# Designing a Minibinder Against the UPF0102 Protein DCZ38_02115

The target is DCZ38_02115, a bacterial protein of the uncharacterized family UPF0102; the sequence shown may be one domain of it. The binder is a minibinder of 64 residues, built from three helices joined by loops.

Target sequence: MLSSKQKIGKEIENLACAYLQQRGLRLIVANYPCKVGEVDLIMSDDQTLVFIEVRYRKNFNYGDGAATVDKNKQRRIIKAATYYLQECNLYDKVLCRFDIVAVSGVSKYELDWIKDAFWVKW

Starting binder sequence: MKRELLSAGEFLKYIVQLYLAGIDPKELSQDDKDDIVDNYNLHKEKFTPNQRKGIEELIKKMKQ

Modelled complex:
Amino acid sequence: MLSSKQKIGKEIENLACAYLQQRGLRLIVANYPCKVGEVDLIMSDDQTLVFIEVRYRKNFNYGDGAATVDKNKQRRIIKAATYYLQECNLYDKVLCRFDIVAVSGVSKYELDWIKDAFWVKW
Amino acid sequence: MKRELLSAGEFLKYIVQLYLAGIDPKELSQDDKDDIVDNYNLHKEKFTPNQRKGIEELIKKMKQ
């Protein structure tokens, strides 16, 4: 594992967290781990619990669509979110959603907050 | 669902659990299907567009 890669990932996550806090969200937990997946940020938006995936693209000029998280990644995030909700009985009765923060650039980061980015599909 | 009415949060959690369990919507009992419709109609104004779309897709498939 490259230490510079870990450093950039942590920096990007911290930027996303600060960006969202400035817009009224409150941090509950960062880097929530569980055996079935992980959630980068869990925050509250008033009475709504928000599960956030932070994505980084170094070359924003040649980047993908900001809203794209593959189905397998979405499923893992959803699994981790349900595990979190089960552990925190107090939040069973709150609304929840899944957001993406796409971060791009190298020295000057641009952040794109995609609210309600995905949910379960049949 | 044993209970007819859940909170909006409980209902969303239940729907996600059905998805993760791989439940075939057509094989839900009629009581479960009725409960899903009732809870959705009770709470739908509270849901995001993607949540509504997902639940409405489930309801549509329950009828196939």

The site on the target combines several surfaces. One helix offers Arg75, Ile78, Lys79 and Thr82. A loop runs from Tyr91 to Leu95 and leads into a strand with Cys96 and Arg97. A second loop, Asp116 to Trp122, carries two large aromatic residues, Trp119 and Trp122. Greasy patches therefore sit beside charged groups of both signs and exposed backbone.

The binder meets this site with helix 1 and helix 3. In the starting model, binder residues Leu12, Ile15, Val16 and Ile55 lie against target Trp119, while Leu18, Tyr19, Pro25 and Leu58 gather around target Trp122. Binder Thr48 and Asn50 hydrogen-bond with target Asp116.

Everything below is computed: the structures are models, and each verdict comes from a prediction, not from a laboratory measurement. Each step changes the current lead, meaning the best design so far, and is compared with it. Try guessing each result before reading on.

## Step 1: S7T

Ser7 of the binder sits in the loop just before helix 1, where it makes only slight contact with target Asp92. The mutation S7T keeps the hydroxyl and adds a methyl group.

Bearing the S7T substitution, the binder is predicted to bind the target with about the same strength, so the current lead stays as it is.

In the new model, the side chain of Thr7 hydrogen-bonds to the backbone of Asp92. A single polar contact at the rim may simply be worth little here.

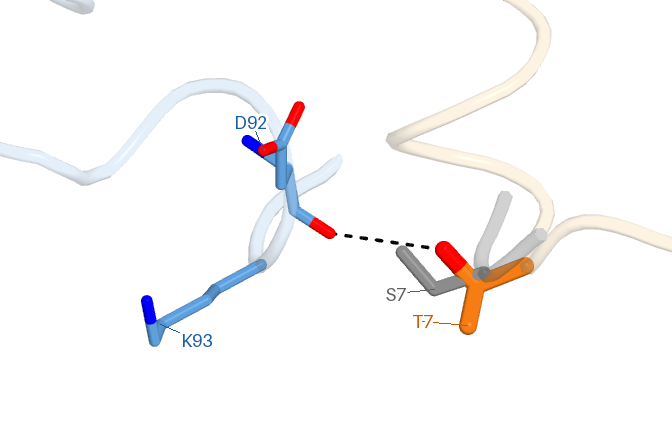
Close-up of S7T with target residues Asp92 and Lys93; the old side chain is gray, the new one orange and the target's residues blue. Dashes in these pictures mark polar contacts in a single prediction; a bond that most other predictions lack is treated as absent in the text.

## Step 2: E57D

Glu57 is on helix 3 of the binder. Its side chain hydrogen-bonds to the backbone of target Trp122 and also rests against that residue. E57D keeps the negative charge but shortens the side chain.

E57D vs. the current lead (predicted binding): roughly a tie. The lead is unchanged.

Asp57 keeps the hydrogen bond but loses the broader contact with Trp122. Elsewhere, binder residues Ile15 and Ile55 no longer touch target Trp119. The likely reason for the small effect is that charge and hydrogen bond both survive, though the lost contacts might have suggested a penalty.

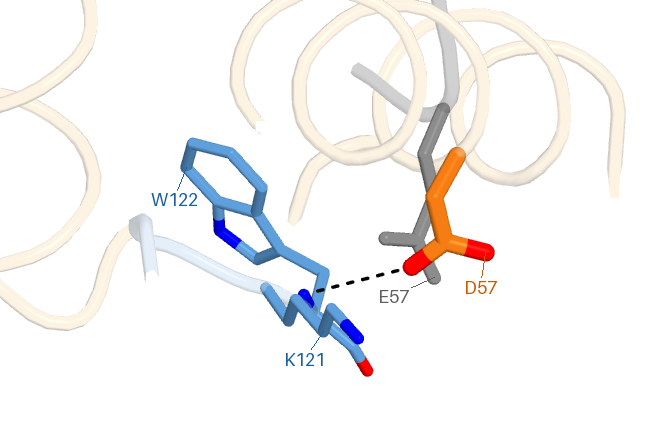
Close-up of E57D beside target residues Lys121 and Trp122.

## Step 3: Q51R and K61E

Two mutations on helix 3 come together. Gln51 hydrogen-bonds through its side chain to the backbone of target Cys96 and lies against Trp119. Lys61 hydrogen-bonds through its side chain to the backbone of target Trp122 and contacts that residue too. Q51R introduces a positive charge; K61E reverses one.

Re: Q51R with K61E on this binder, the prediction is much looser binding. Neither mutation is carried forward.

Arg51 keeps both of the contacts that Gln51 had. Glu61 does not: its hydrogen bond is gone and it only grazes Trp122, while neighboring Glu57 loses its contact with Trp122 as well. The contacts thus point toward position 61, where the charge flips, but the pair was modelled together and the blame cannot be divided.

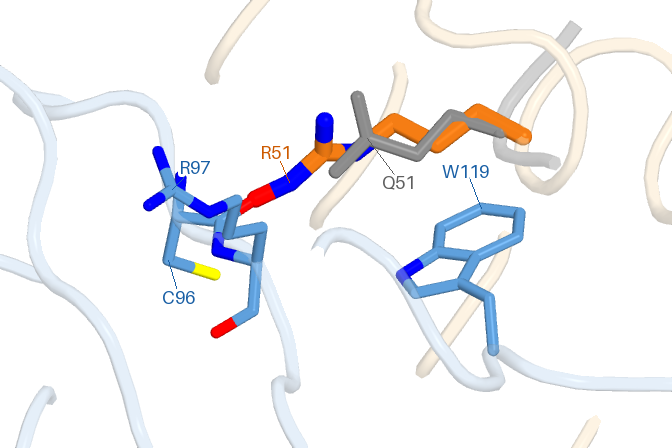
Close-up of Q51R with target residues Cys96, Arg97 and Trp119.

## Step 4: L20Y

Leu20 sits near the end of binder helix 1. Its side chain lies among Arg75, Ile78, Lys79 and Thr82 of the target helix, and its backbone hydrogen-bonds to Arg75. L20Y brings in a larger, aromatic side chain with a hydroxyl.

The modeled complex suggests that L20Y, versus the current lead, leaves predicted binding about where it was. The lead stands.

Tyr20 touches only Lys79 and Thr82, and the backbone hydrogen bond to Arg75 disappears. Ile15 and Ile55 again lose Trp119. In exchange, binder Leu12 reaches target Leu95 and Cys96, and binder Tyr19 reaches Ile78. Gains and losses may roughly cancel.

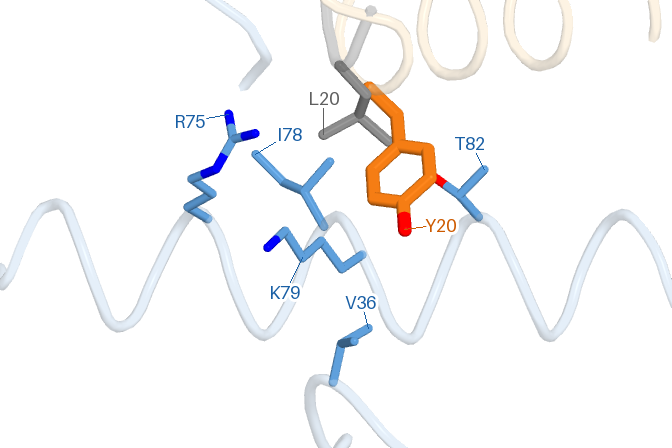
Close-up of L20Y with target residues Val36, Arg75, Ile78, Lys79 and Thr82.

## Step 5: Y19M and L58I

This step changes two residues that meet target Trp122. Tyr19, on helix 1, lies against Val120 and Trp122. Leu58, on helix 3, touches Trp122 from its own helix. Y19M swaps an aromatic ring for a flexible chain, and L58I changes only the branching of a greasy one.

Bearing Y19M and L58I, the binder is predicted to bind the target far less strongly, and the current lead is kept.

The model does not place either new side chain with confidence, so there are no contacts to reason from. Losing the aromatic ring may matter, but this pair alone cannot show it.

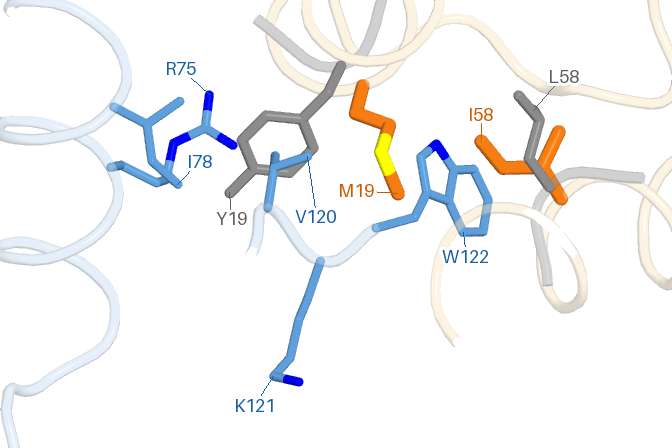
Close-up of Y19M and L58I with target residues Arg75, Ile78, Val120, Lys121 and Trp122.

## Step 6: L18M and Y19I

Both mutations are on helix 1. Leu18 contacts target Trp122, and Tyr19 contacts Val120 and Trp122. L18M and Y19I both put in uncharged, greasy side chains.

L18M with Y19I vs. the current lead (predicted binding): a large advantage to the lead, which goes on unaltered.

Met18 and Ile19 touch the same target residues as their predecessors. Around them, Ile15 and Ile55 lose Trp119 and Glu57 loses Trp122. The first two of those losses also appeared in steps 2 and 4, where predicted binding held, so they are a weak explanation. Ile19 does lack the aromatic ring, a plausible but unisolated cause.

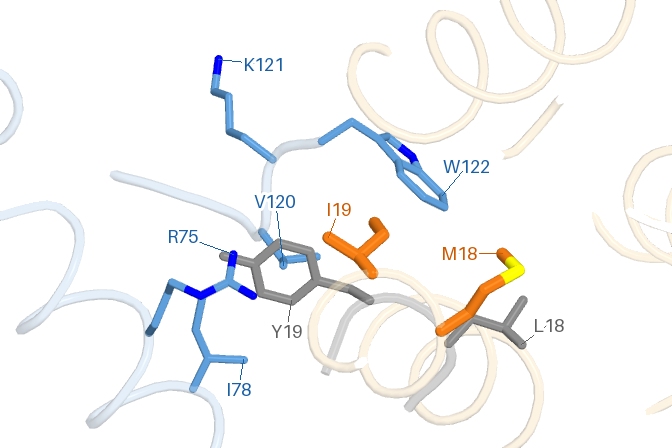
Close-up of Y19I and L18M with target residues Arg75, Ile78, Val120, Lys121 and Trp122.

## Step 7: K13P and L20F

Lys13 of binder helix 1 contacts target Asp92 and forms a salt bridge with it. Leu20 makes the contacts with the target helix described in step 4. K13P removes the charge and L20F adds an aromatic ring.

Re: K13P with L20F on this binder, predicted binding is much like that of the current lead, which remains in place.

Pro13 now touches Tyr91 instead of Asp92. Phe20 keeps Arg75, Ile78 and Lys79 but gives up Thr82 and the backbone hydrogen bond, while Tyr19 gains a hydrogen bond to Arg75. The salt bridge vanishes without a visible penalty, perhaps because it is worth little at this surface, though a gain at position 20 could be masking a cost.

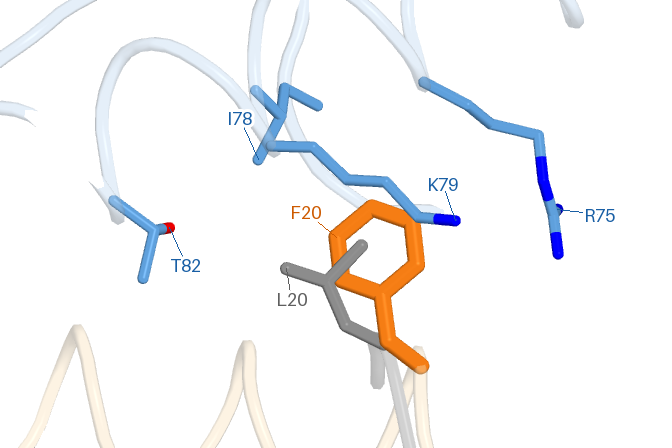
Close-up of L20F with target residues Arg75, Ile78, Lys79 and Thr82.

## Step 8: L58I

Here L58I is modelled alone. Leu58 on helix 3 lies against target Trp122, and isoleucine matches it in size and polarity, differing only in shape.

The modeled complex suggests that L58I, versus the current lead, loosens binding to the target. The lead keeps Leu58.

Ile58 still touches Trp122, but nearby Lys61 loses its hydrogen bond to that residue's backbone, and Leu20 loses Ile78. The likeliest reading is that the shape of leucine suits this spot better. The predicted loss is smaller than in step 5, where Y19M was also present.

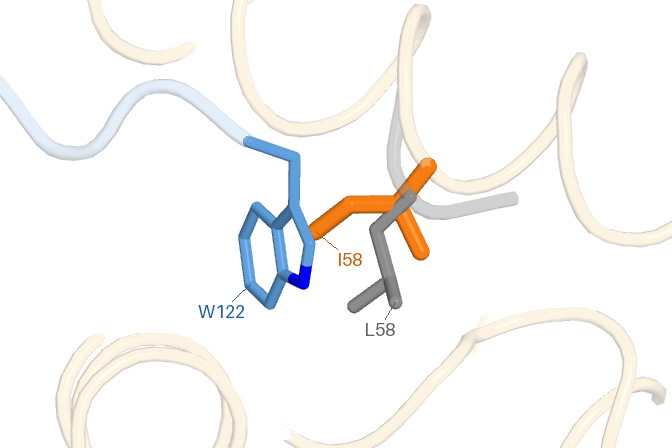
Close-up of L58I against target Trp122.

## Step 9: Y19D

Tyr19 is changed by itself this time. It rests against target Val120 and Trp122, and Y19D replaces its ring with a short, negatively charged side chain.

Bearing the Y19D substitution, the binder is predicted to bind the target less strongly, and Tyr19 stays in the lead.

Asp19 is still modelled touching Val120 and Trp122, while Leu20 loses Arg75 and both Ile15 and Ile55 lose Trp119. A small charged group is probably a poor substitute for an aromatic ring beside tryptophan, even when the list of neighbors looks the same.

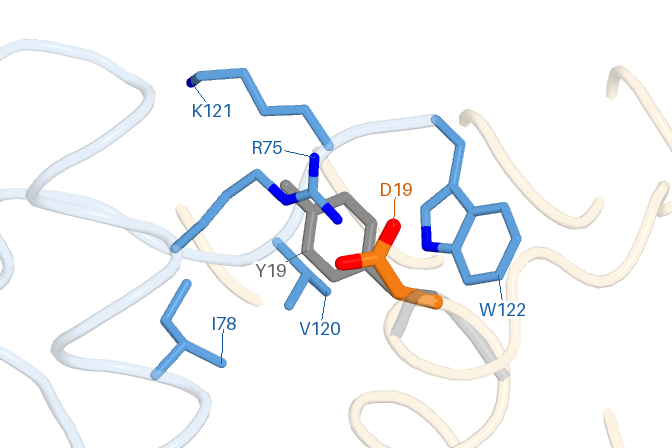
Close-up of Y19D with target residues Arg75, Ile78, Val120, Lys121 and Trp122.

## Step 10: A8S and L12K

Ala8 lies early in helix 1 and comes only marginally near target Leu95. Leu12, one turn later, rests against Trp119. A8S adds a hydroxyl, and L12K replaces a greasy side chain with a long, positively charged one.

A8S with L12K vs. the current lead (predicted binding): advantage to the lead, which is retained.

Ser8 has no lasting contact with the target, and Lys12 still touches Trp119. The backbone of Tyr19 gains a hydrogen bond to Arg75, while Leu20 loses Ile78. Placing a charge where a greasy group met tryptophan may be the cost, but the two mutations are not separated.

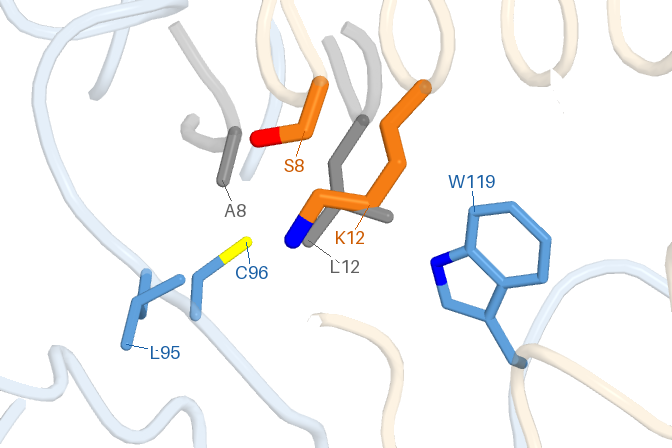
Close-up of L12K and A8S with target residues Leu95, Cys96 and Trp119.

## Step 11: L12F and K61R

Leu12 again starts out against target Trp119, and Lys61 on helix 3 both touches Trp122 and hydrogen-bonds to its backbone. L12F enlarges the greasy group; K61R keeps the positive charge.

Re: L12F with K61R on this binder, the prediction is binding about equal to the current lead's, so neither mutation is adopted.

Phe12 reaches Leu95 and Cys96 as well as Trp119, and Arg61 reproduces every contact of Lys61. Keeping the charge may explain why position 61 tolerates the swap. The wider contact made by Phe12 brings no predicted benefit, and the contacts do not say why.

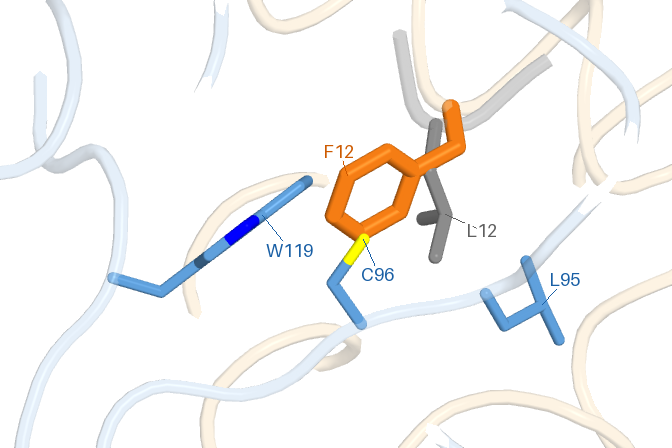
Close-up of L12F with target residues Leu95, Cys96 and Trp119.

## Step 12: K13A and G54Q

Lys13 on helix 1 has its salt bridge with target Asp92. Gly54 on helix 3 has no side chain and only skims Trp119, Val120 and Trp122. K13A trims a long charged group to a methyl, and G54Q adds a polar, uncharged side chain.

The modeled complex suggests that K13A with G54Q, versus the current lead, tightens binding to the target. Both mutations are kept, and this design becomes the current lead.

Ala13 touches Tyr91 and Asp92, and its backbone hydrogen-bonds to Tyr91. Gln54 contacts Trp119, Val120 and Lys121, and its side chain hydrogen-bonds to the backbone of Trp122. Leu20 loses Ile78 and Asn50 loses some contact with Asp116. Gln54 probably helps by filling space that glycine leaves open, but the pair shares the credit.

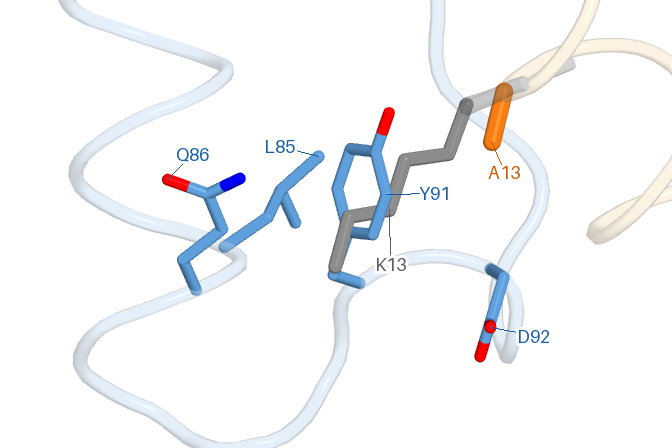
Close-up of K13A with target residues Leu85, Gln86, Tyr91 and Asp92.

## Step 13: E10D

Glu10 on helix 1 lies against target Asp92, and the two share a backbone-to-backbone hydrogen bond even though their like charges are close. E10D keeps the charge and shortens the side chain.

Bearing the E10D substitution, the binder is predicted to bind the target less strongly, and the lead from step 12 stands.

Asp10 still touches Asp92, but the backbone hydrogen bond is lost. Ala13 also loses its hydrogen bond to Tyr91 and its contact with Asp92. Since the charge is the same before and after, the shorter length is the likelier cause.

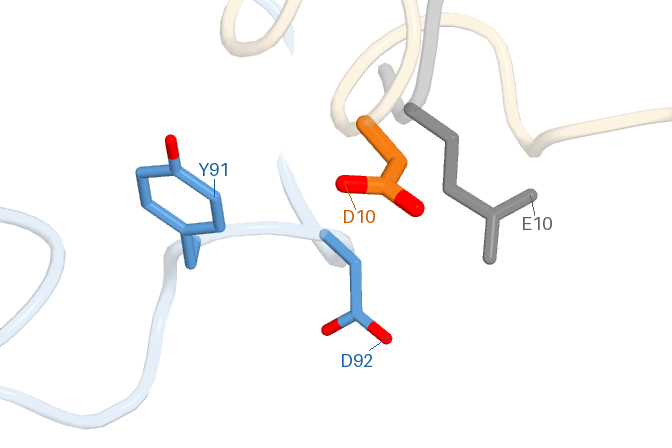
Close-up of E10D with target residues Tyr91 and Asp92.

## Step 14: G9A

Gly9, near the start of helix 1, passes close to target Asp92, Val94 and Leu95 with little real contact. G9A adds a single methyl group.

G9A vs. the current lead (predicted binding): advantage to the variant. G9A is carried forward in the new lead.

Ala9 now rests against Lys93 and Val94, although Glu10 gives up its backbone hydrogen bond with Asp92. A small greasy group probably fills a shallow space here, and this mutation was modelled alone, so the predicted gain is its own.

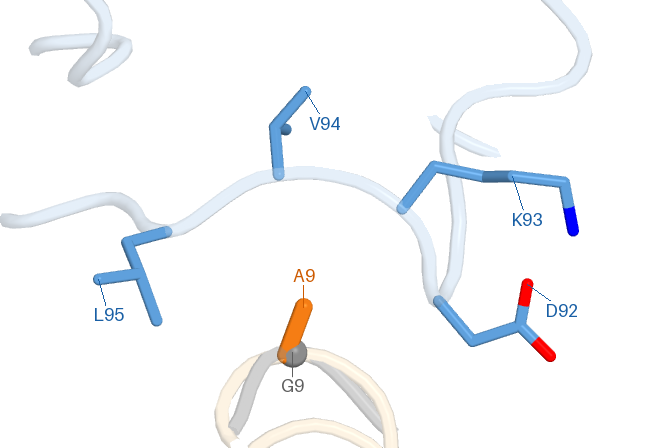
Close-up of G9A with target residues Asp92, Lys93, Val94 and Leu95.

## Step 15: S7V and L58S

Ser7, in the loop before helix 1, barely meets target Asp92, and Leu58 on helix 3 lies against Trp122. S7V exchanges a hydroxyl for a greasy side chain, while L58S does the reverse.

Re: S7V with L58S on this binder, the prediction is far looser binding, and the lead remains the design from step 14.

Neither new side chain has a confidently modelled position, so contacts offer no explanation. Small, polar Ser58 is a plausible cause, since it cannot replace leucine's greasy surface, but Val7 cannot be cleared.

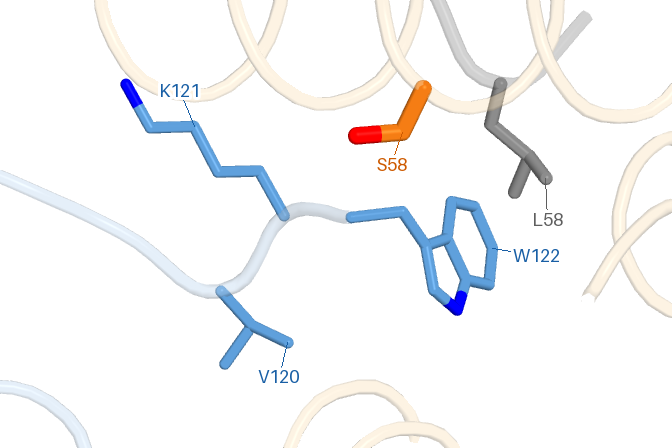
Close-up of L58S with target residues Val120, Lys121 and Trp122.

## Step 16: Q17N and E57A

Gln17 on helix 1 hydrogen-bonds to target Tyr91 and lies against it. Glu57 on helix 3 touches Trp122 in the current lead. Q17N shortens one side chain, and E57A removes most of the other along with its charge.

The modeled complex suggests that Q17N with E57A, versus the current lead, does not appreciably change binding to the target. The lead is unaltered.

Asn17 keeps the hydrogen bond to Tyr91 but not the wider contact, and Ala57 hardly meets Trp122. Both positions may be at the edge of what matters, unless opposite effects cancel.

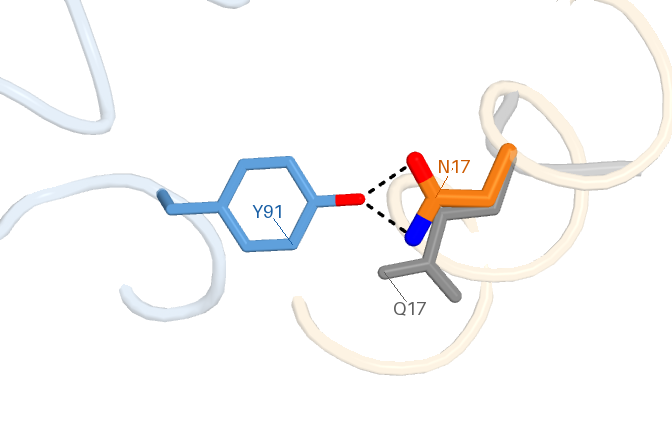
Close-up of Q17N beside target Tyr91.

## Step 17: L12Q and D32T

Leu12 on helix 1 rests against target Trp119. Asp32 lies on helix 2 and has no lasting contact with the target. L12Q replaces a greasy side chain with a polar, uncharged one, and D32T removes a charge.

Bearing L12Q and D32T, the binder is predicted to bind the target more strongly. Both mutations enter the current lead.

Gln12 touches Leu95 and Trp119, and its side chain hydrogen-bonds to the backbone of Cys96. Thr32 still touches nothing on the target. The contacts favor Gln12 as the source, likely because it adds a polar bond while keeping Trp119, but D32T was never modelled apart from it.

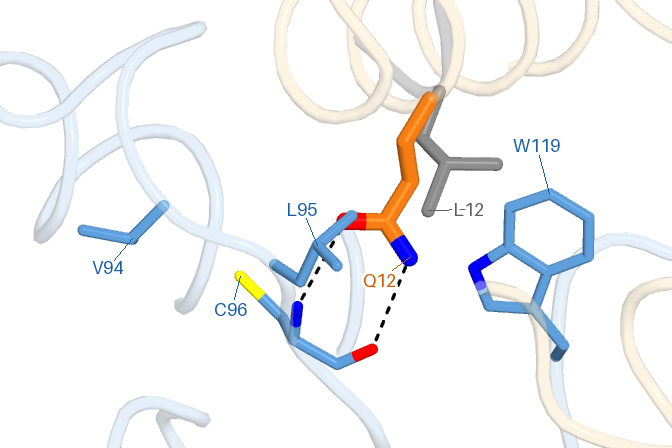
Close-up of L12Q with target residues Val94, Leu95, Cys96 and Trp119.

## Step 18: A9L and Q54R

Both positions were altered earlier. Ala9 rests against target Lys93 and Val94. Gln54 contacts Trp119 and Lys121 and hydrogen-bonds to the backbone of Trp122. A9L enlarges a greasy group, and Q54R adds a positive charge.

A9L with Q54R vs. the current lead (predicted binding): a large advantage to the lead, which keeps Ala9 and Gln54.

Leu9 spreads over Asp92, Lys93, Val94 and Leu95. Arg54 loses the hydrogen bond to Trp122 and sits close to Lys121, which has the same charge. That repulsion is a reasonable suspect, but Leu9 could share the blame.

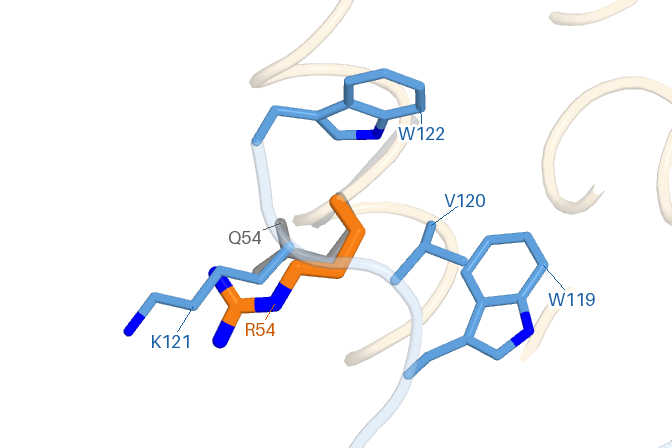
Close-up of Q54R with target residues Trp119, Val120, Lys121 and Trp122.

## Step 19: Y19T and Q51R

In the current lead, Tyr19 touches target Arg75, Val120 and Trp122, and its backbone hydrogen-bonds to Arg75. Gln51 hydrogen-bonds to the backbone of Cys96 and lies against Trp119. Y19T puts in a small polar side chain, and Q51R a long charged one.

Re: Y19T with Q51R on this binder, the prediction is much looser binding. The lead is left as it was.

Thr19 touches Val120, Lys121 and Trp122 and hydrogen-bonds to Trp122, but contact with Arg75 is lost. Arg51 keeps its earlier contacts and gains a salt bridge with Asp116, while Asn50 loses its backbone hydrogen bond to the same residue. Loss of the aromatic ring at position 19 is the likeliest reason, though Arg51 is not ruled out.

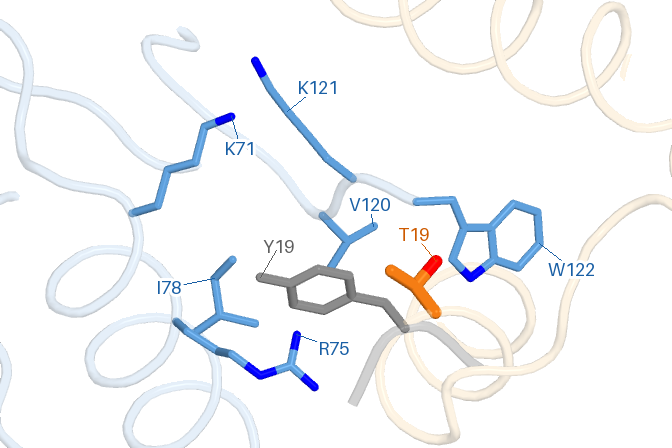
Close-up of Y19T with target residues Lys71, Arg75, Ile78, Val120, Lys121 and Trp122.

## The Final Design

The overall best is the lead from step 17: the starting binder with G9A, L12Q, K13A, D32T and G54Q. It is predicted to bind far more strongly than the starting design, and its interface is modelled with confidence.

Final binder sequence: MKRELLSAAEFQAYIVQLYLAGIDPKELSQDTKDDIVDNYNLHKEKFTPNQRKQIEELIKKMKQ

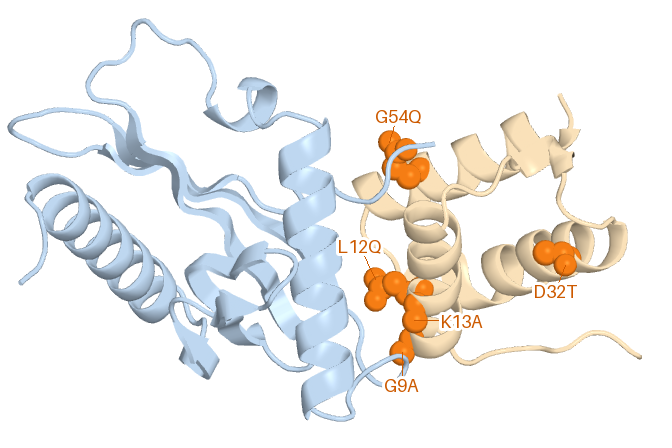
The whole final complex, with the target pale blue, the binder pale orange, and the side chains that differ from the start shown as orange spheres.

## What This Target Wants from a Binder

The predictions favor a binder that surrounds the target's two tryptophans. Near Trp122, position 19 calls for tyrosine: Met, Ile, Asp and Thr all do worse, Asp when tested alone. Position 58 calls for leucine, since even isoleucine alone is predicted to cost binding.

Around Trp119, the predictions favor uncharged polar side chains that also reach backbone, with Gln12 bonding to Cys96 and Gln54 to Trp122. Both arrived with a partner mutation, so their credit is probable, not proven. Lysine at 12 and arginine at 54 appear only in weaker pairs, which hints that added positive charge is best avoided there, notably near Lys121. Arginine at 51 also appears only in much weaker pairs, so Gln51 is the safer choice.

Along the Tyr91 to Val94 loop, small residues do well. Ala9 helps on its own, Ala13 is part of a favorable pair, and leucine at 9 appears only in a poor one. Glu10 is better kept long. At position 61, a positive charge seems preferable to a negative one, again judging from pairs.

Positions 7, 17, 20 and 57 look more forgiving, at least toward the modest changes S7T, Q17N, L20Y and E57D. The broadest lesson is that touching more of the target does not guarantee a better prediction: the kind of side chain matters as much as the number of neighbors it finds.